The target is a CRM domain-containing protein from the TACK group.

Target sequence: MDKKLRKLKEMVQQRSADVIIGKKGVYEGIINEIKRRLEQKGIIKVKLLKSCIAVEGKDRKELAKYIAQLVNAQLLDIRGRTFVLYKPKEKIRSKHRSKENKFFM

Starting nanobody, numbered sequentially along the chain: QVQLQESGGGLVQPGGSLRLSCAASGFTSSIYEMRWYRQAPGEEREFVAFIQLGSGSTNYADSVKGRFTISRDNGKNTLYLQMNSLKPEDTAVYFCVAVDRTARRSWGQGTQVTVSS

Predicted starting complex, target first:
């Protein structure tokens, strides 16, 4: 794991959750909210209330993995009923051709 | 989209049994999980059971474990809920739900189950 990403994860883990999921469970609106916050911040913390676990019938680890897949984000950490999602902002520079052209010259 | 039709509800005495069915049609290839929920008058919807279509993995609410069994047919288009040892507190409208990979949930119209003496 990248050292900078590991430090950012630890900072996010010390803050309050960006999104709290409760008795309505994993509905489309809350998934869209998570997507919007990931687009803005790149890394967020999500908290699952006990009512979310009850209404979804899945444990905290299953829900964290499920939500990460739904939002196309990397699951960095799970601590209790919280987890951290990471989605680096896509850039045109993420095309690797400029580095490859430098190597061939 | 996915269309869901529940059937099999009705009036039954305590200790009795019912089998609910849910027929799925439309874009069923995107479904990866099917669920049962129930709602009694004045109450919020309650999770009952799910089955994951790929793995066959299931789970149940504690209130129904050992009494209810979720299953589906080999043809994959019909979901069942076998309800045994029914109690008055099982009285509710039961909803079938299909969940796709994008978190969209398709809900049936519901079927009434009434457990009464």

All structures here are computed, and every effect on binding is judged from those predicted complexes, not from measurement.

The first variant pairs Q52Y in CDR2 with R105K in CDR3, and tighter binding is computed. Binder Q52 only grazes target K58, whereas the tyrosine lies against target K58, Y66 and F103 and hydrogen-bonds to E62. Binder K105 keeps the arginine's salt bridge with target E56 and adds a hydrogen bond to the V26 backbone. Nearby, binder A103 settles against target V26 and Y27, while binder R35 loses its bond to the target E56 backbone and binder E44 its packing on target K23. Either swap could supply the gain, and both enter the incumbent, the best design so far.

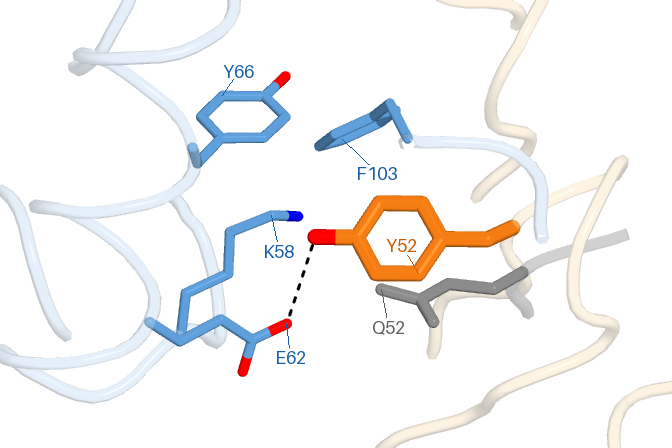
Q52Y with target K58, E62, Y66 and F103, showing the old side chain in gray, the new one in orange and target residues in blue. The close-ups each come from a single predicted structure, whose polar contacts are dashed; some don't hold up in repeat predictions, and the text doesn't count them.

Together, Y32F and E33Y in CDR1 greatly reduce predicted affinity. Binder F32 still rests on target Y66 but lacks the tyrosine's hydrogen bond to it and its contact with target F104. Binder E33 forms a salt bridge with target K58 and a hydrogen bond to Y66; Y33 offers a neutral hydrogen bond to K58 and packing on Y66. Losing the charge pair is a plausible cause, though not an isolated one.

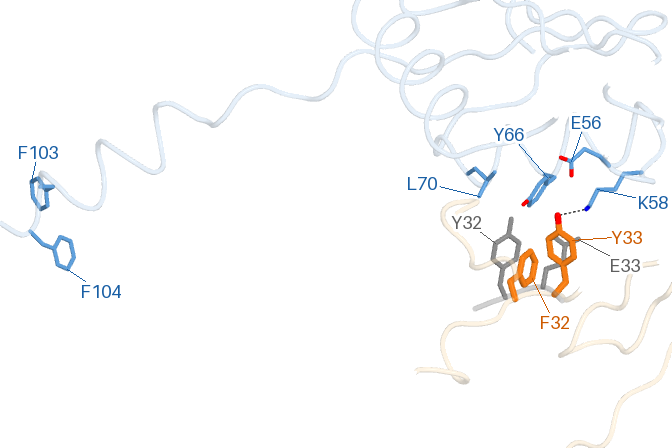
E33Y and Y32F with target E56, K58, Y66, L70, F103 and F104.

With G54A in CDR2, the complex is likely no different in strength from the incumbent's. The glycine brushes target M105 and the alanine brushes target F103, so the added methyl finds little to grip. Glycine stays.

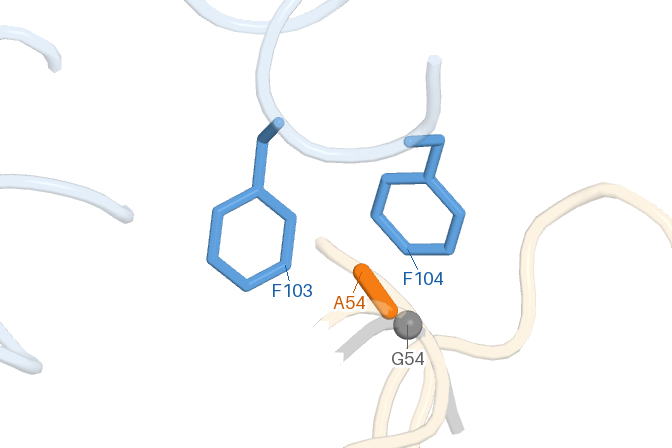
G54A with target F103 and F104.

Far weaker binding is computed for S55G in CDR2 with A103D in CDR3, and the binder cannot be placed reliably. Binder S55 has no stable contact to lose, but A103 sits against target V26 and Y27. A carboxylate probably suits that nonpolar spot poorly, although the glycine could also loosen CDR2.

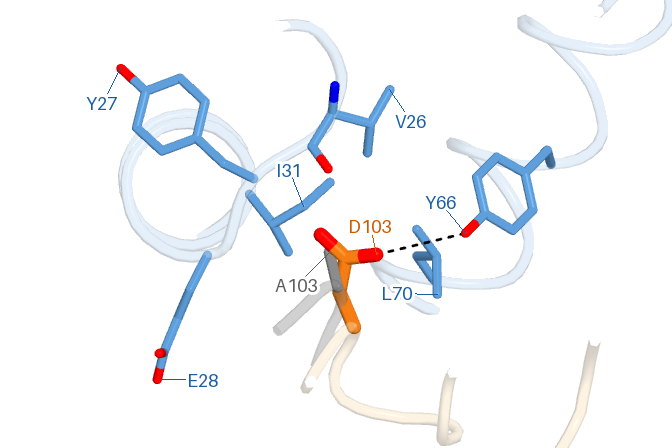
A103D with target V26, Y27, E28, I31, Y66 and L70.

S55F alone reduces predicted affinity. Unlike the serine, the new ring packs against target F104, near the end of the chain. That contact does not explain the loss, but it shows that added packing need not improve a design.

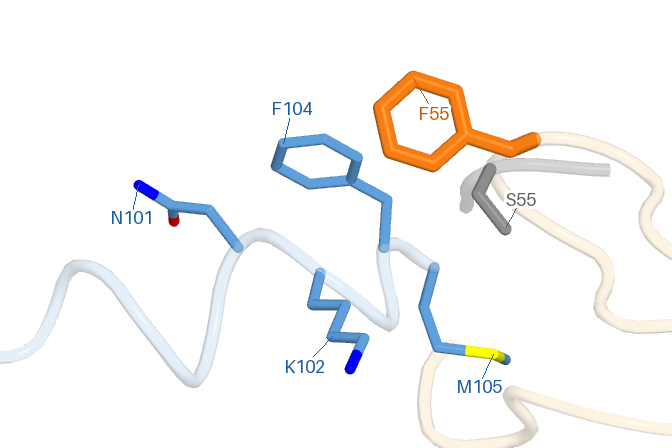
S55F with target N101, K102, F104 and M105.

The complex bearing Y32R and, in CDR3, R104E is likely about as tight as the incumbent's. Binder R32 gives up the tyrosine's hold on target Y66 and F104 and only skims Q69 and L70. Binder E104 packs against target E28, which the arginine hardly reaches, but brings like charges together. These positions may be tolerant, or the effects may offset each other. Neither swap is kept.

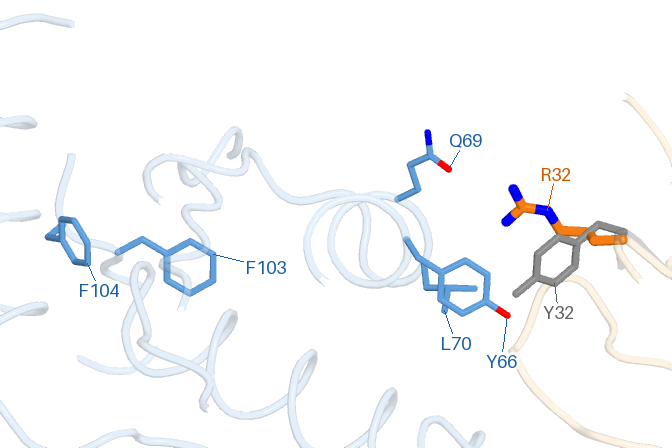
Y32R with target Y66, Q69, L70, F103 and F104.

For F50Q in CDR2 with R104K, the computed binding is tighter. Binder F50 lies on target G57 and K58; the glutamine instead hydrogen-bonds to K58, a natural partner for its amide oxygen. Binder K104 packs against the oppositely charged target E28. In addition, binder Y52 now packs on target E62, and binder N59 moves its hydrogen bond from the target G57 backbone to E62. The credit cannot be divided, and both swaps join the incumbent.

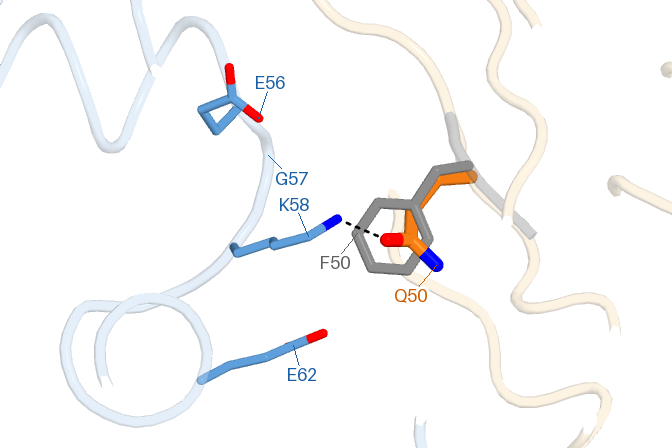
F50Q with target E56, G57, K58 and E62.

Combining Y52K with the reversion K104R sharply lowers predicted affinity. Both residues form salt bridges, binder K52 with target E62 and binder R104 with target E28. However, the tyrosine's packing on target K58, E62 and F104 disappears, as do the contacts of binder Y32, E33 and F47 with target L70, Y66 and E56, respectively. Binder N59 regains its bond to the target G57 backbone. Since R104 was present in earlier incumbents, the missing ring is the likelier cause, and exposed salt bridges seem a poor substitute for it.

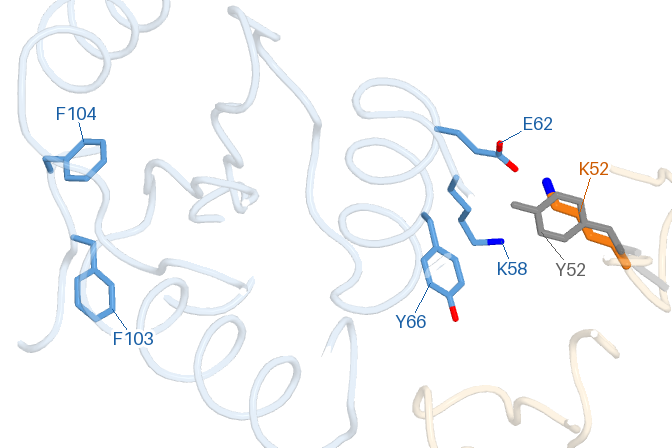
Y52K with target K58, E62, Y66, F103 and F104.

A binder carrying N59T in CDR2 and K105Y likely forms a much looser complex, whose arrangement is uncertain. Threonine may be too short for the hydrogen bond that binder N59 makes to target E62. Tyrosine cannot reproduce the salt bridge from binder K105 to target E56, and may also forfeit the bond to the V26 backbone. Either loss could matter.

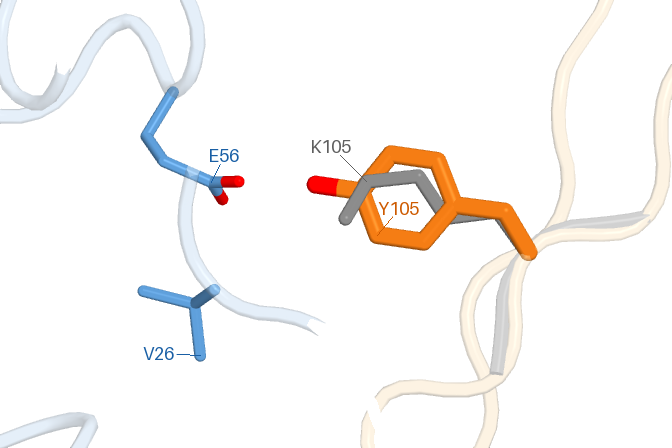
K105Y, laid onto the earlier design's pose, with target V26 and E56.

The calculation for S55F with R101F in CDR3 gives far weaker binding and no dependable structure. In the incumbent, binder S55 and R101 only graze target M105 and L70, respectively, so lost contacts explain little. S55F is already unfavorable alone, leaving the share of R101F unknown.

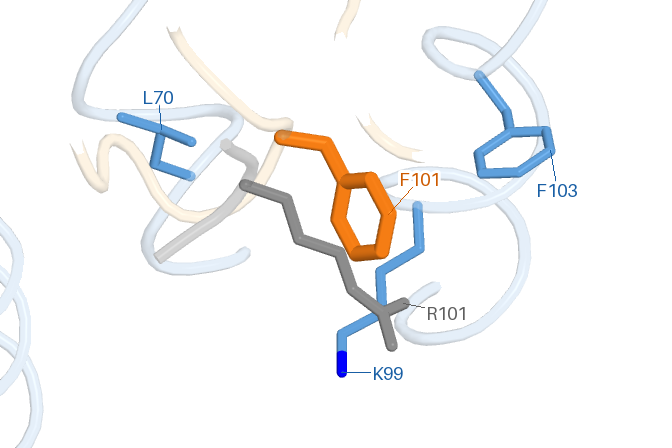
R101F with target L70, K99 and F103.

The single swap E33W greatly reduces predicted affinity and leaves the binding mode unresolved. Binder E33 pairs with target K58 while hydrogen-bonding to and packing against Y66. Tryptophan removes the charge and adds considerable bulk. Together with the earlier E33Y variant, this suggests that an aromatic ring cannot stand in for the glutamate.

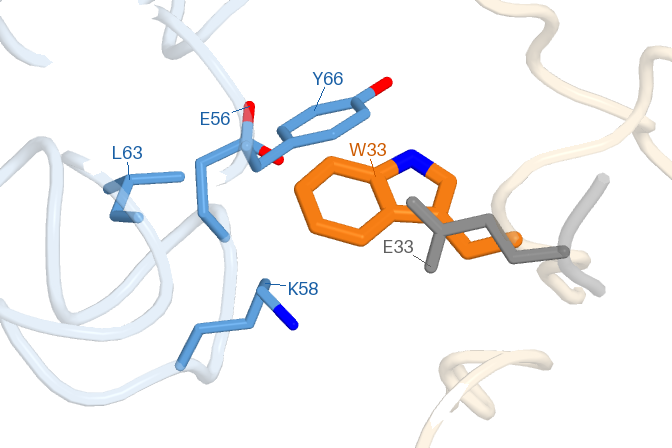
E33W with target E56, K58, L63 and Y66.

With Y52S and the reversion K105R, the complex is likely far looser than the incumbent's, and no trustworthy placement emerges. Serine retains a hydroxyl but lacks the reach and surface with which binder Y52 covers target K58, E62 and F104. Arginine at binder position 105 pairs with target E56 in the starting design, but without the lysine's bond to the V26 backbone. Both changes may contribute.

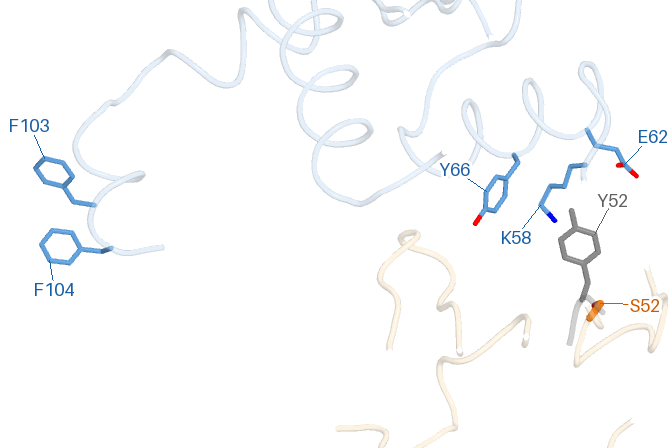
Y52S with target K58, E62, Y66, F103 and F104.

Computed binding is much weaker for A103L, with no well-defined complex. Leucine is nonpolar, like the alanine that fits against target V26 and Y27, so size is the probable obstacle. A tight space at binder position 103 would also account for the result of the variant containing A103D.

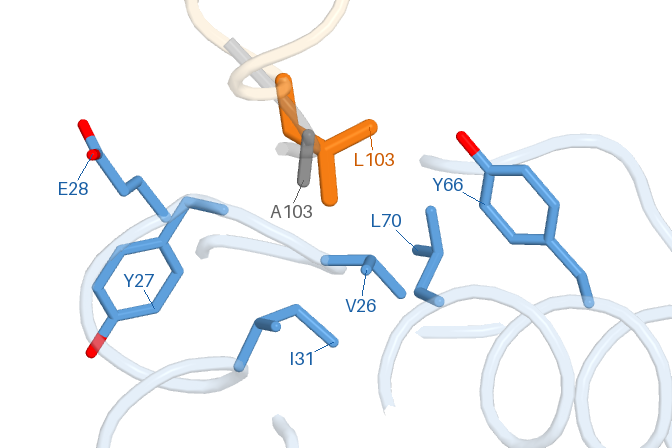
A103L with target V26, Y27, E28, I31, Y66 and L70.

R35A in CDR1 with K104Q strongly reduces predicted affinity, and the model cannot settle on an orientation. Alanine removes the salt bridge from binder R35 to target E56, though it also relieves the arginine's closeness to the positive target K58. Glutamine removes the charge beside target E28. Because an earlier variant tolerates even glutamate at binder position 104, suspicion falls mainly on R35A.

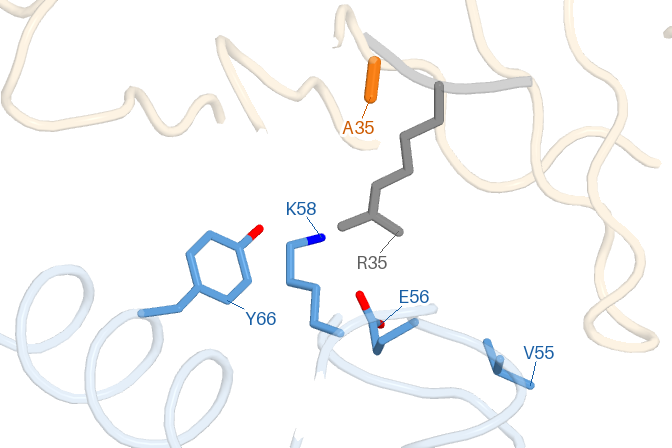
R35A with target V55, E56, K58 and Y66.

The complex with Y52F and G54F is likely much looser, and its geometry is doubtful. Binder F52 keeps the ring but lacks the hydroxyl for bonding to target E62. In this incumbent, binder G54 makes a backbone-to-backbone hydrogen bond with target M105, a close approach that a bulky ring could obstruct. The pairing prevents a verdict on the hydroxyl alone.

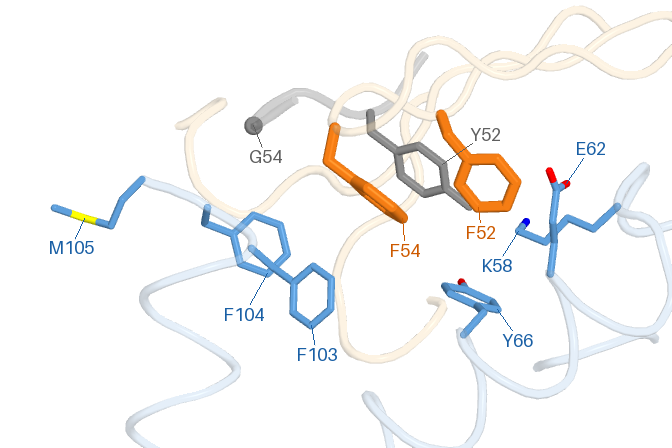
Y52F and G54F with target K58, E62, Y66, F103, F104 and M105.

For E33D with Q50R, binding is computed to be far weaker, again without a credible structure. Aspartate preserves the charge of binder E33 but may fall short of target K58 and Y66. Arginine replaces the hydrogen bond from binder Q50 to target K58 with a possible repulsion. Both swaps thus alter the surroundings of the same lysine.

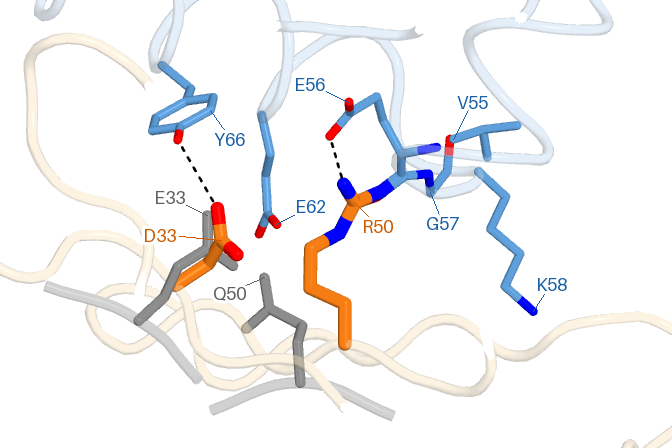
Q50R and E33D with target V55, E56, G57, K58, E62 and Y66.

Y32F with T102S in CDR3 is roughly neutral with respect to predicted affinity. Binder F32 loses the hydrogen bond to target Y66, keeps packing on Y66 and L70, and trades M105 for F104. Binder S102 touches target E28 without the threonine's hydrogen bond. Neither bond appears essential, which points to E33Y as the main liability in the earlier Y32F pairing. The incumbent stands.

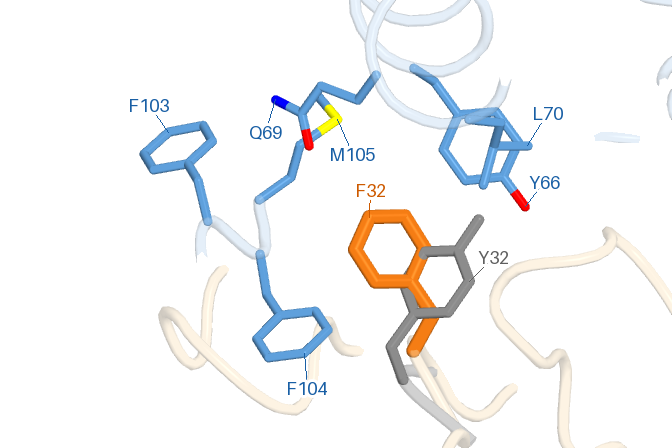
Y32F with target Y66, Q69, L70, F103, F104 and M105.

With Y32I alone, the complex is likely tighter than the incumbent's. The tyrosine hydrogen-bonds to target Y66 and packs on Y66, L70 and M105; isoleucine packs on target Y66 and F104. A compact, branched side chain may fit these rings better, although the contacts do not make the reason evident. The swap is carried forward.

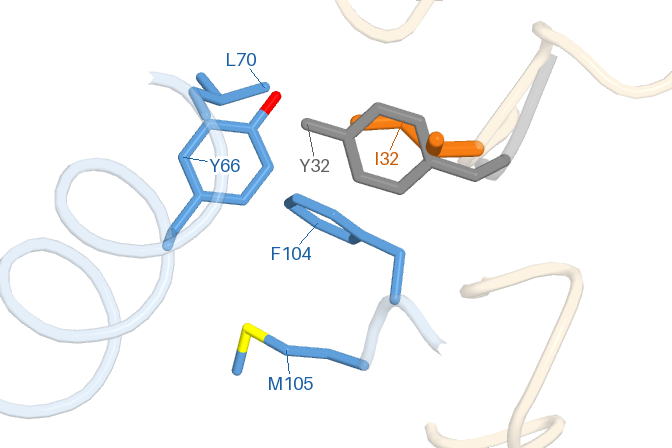
Y32I with target Y66, L70, F104 and M105.

Computed binding is essentially unaltered by the reversion Q50F with R101Y. Binder Q50 here only brushes target K58 and E62, while phenylalanine packs on K58. Binder R101 skims target Q69, L70, N72 and F104, and the tyrosine skims L70. Elsewhere, binder I32 gains packing on target M105, and binder G54 and N59 gain bonds to the target M105 and G57 backbones. Binder I32 and E33 lose packing on target Y66, and binder F47 on target E56. Gains and losses may cancel, and neither swap is retained.

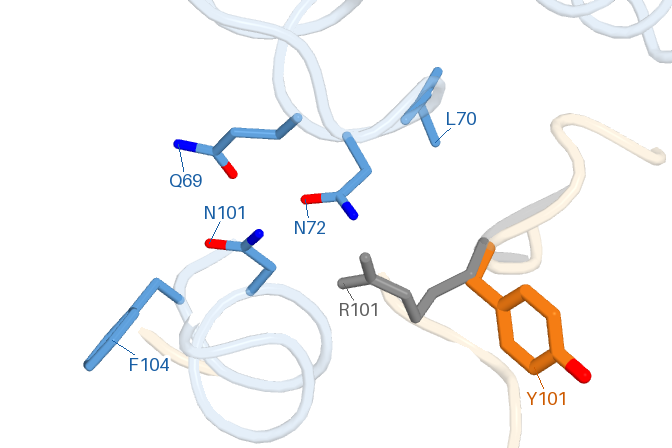
R101Y with target Q69, L70, N72, N101 and F104.

The best design overall carries Y32I, F50Q, Q52Y, R104K and R105K. It is predicted to bind far more tightly than the starting nanobody, through a confidently modelled interface.

Final sequence: QVQLQESGGGLVQPGGSLRLSCAASGFTSSIIEMRWYRQAPGEEREFVAQIYLGSGSTNYADSVKGRFTISRDNGKNTLYLQMNSLKPEDTAVYFCVAVDRTAKKSWGQGTQVTVSS

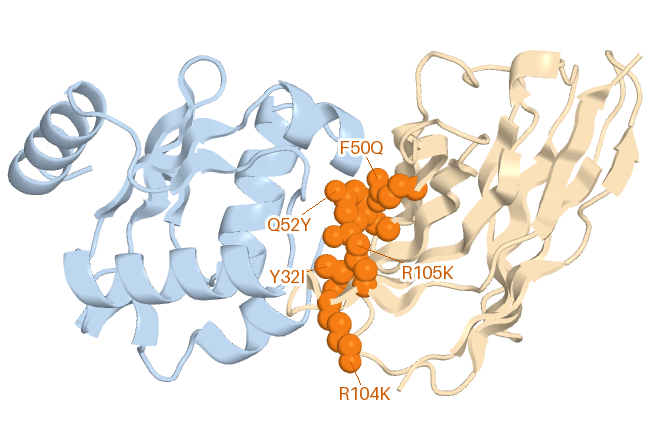
The whole final complex, with the target in pale blue, the binder in pale orange and side chains that differ from the start as orange spheres.

The predictions favor a binder that meets target E56 and K58 with opposite charges: binder R35 and K105 for E56, and a glutamate at binder position 33 for K58 and neighboring Y66. They favor tyrosine at binder position 52, packing on target K58, E62 and Y66 and joining binder N59 in hydrogen-bonding to E62. Isoleucine at binder position 32 suits target Y66 and F104, and a small alanine at binder position 103 suits target V26 and Y27. The binder framework supports these contacts, with Y37 bonding to the target V55 backbone and F47 resting on target E56 and G57. Binder positions 50, 101, 102 and 104 appear more permissive, though this rests on paired swaps.

The clearest things to avoid, according to single-swap predictions, are tryptophan at binder position 33, leucine at 103 and phenylalanine at 55. Paired swaps also argue against removing the ring at binder position 52 or the positive charges at 35 and 105, adding bulk at 54, and placing arginine at 50 beside target K58.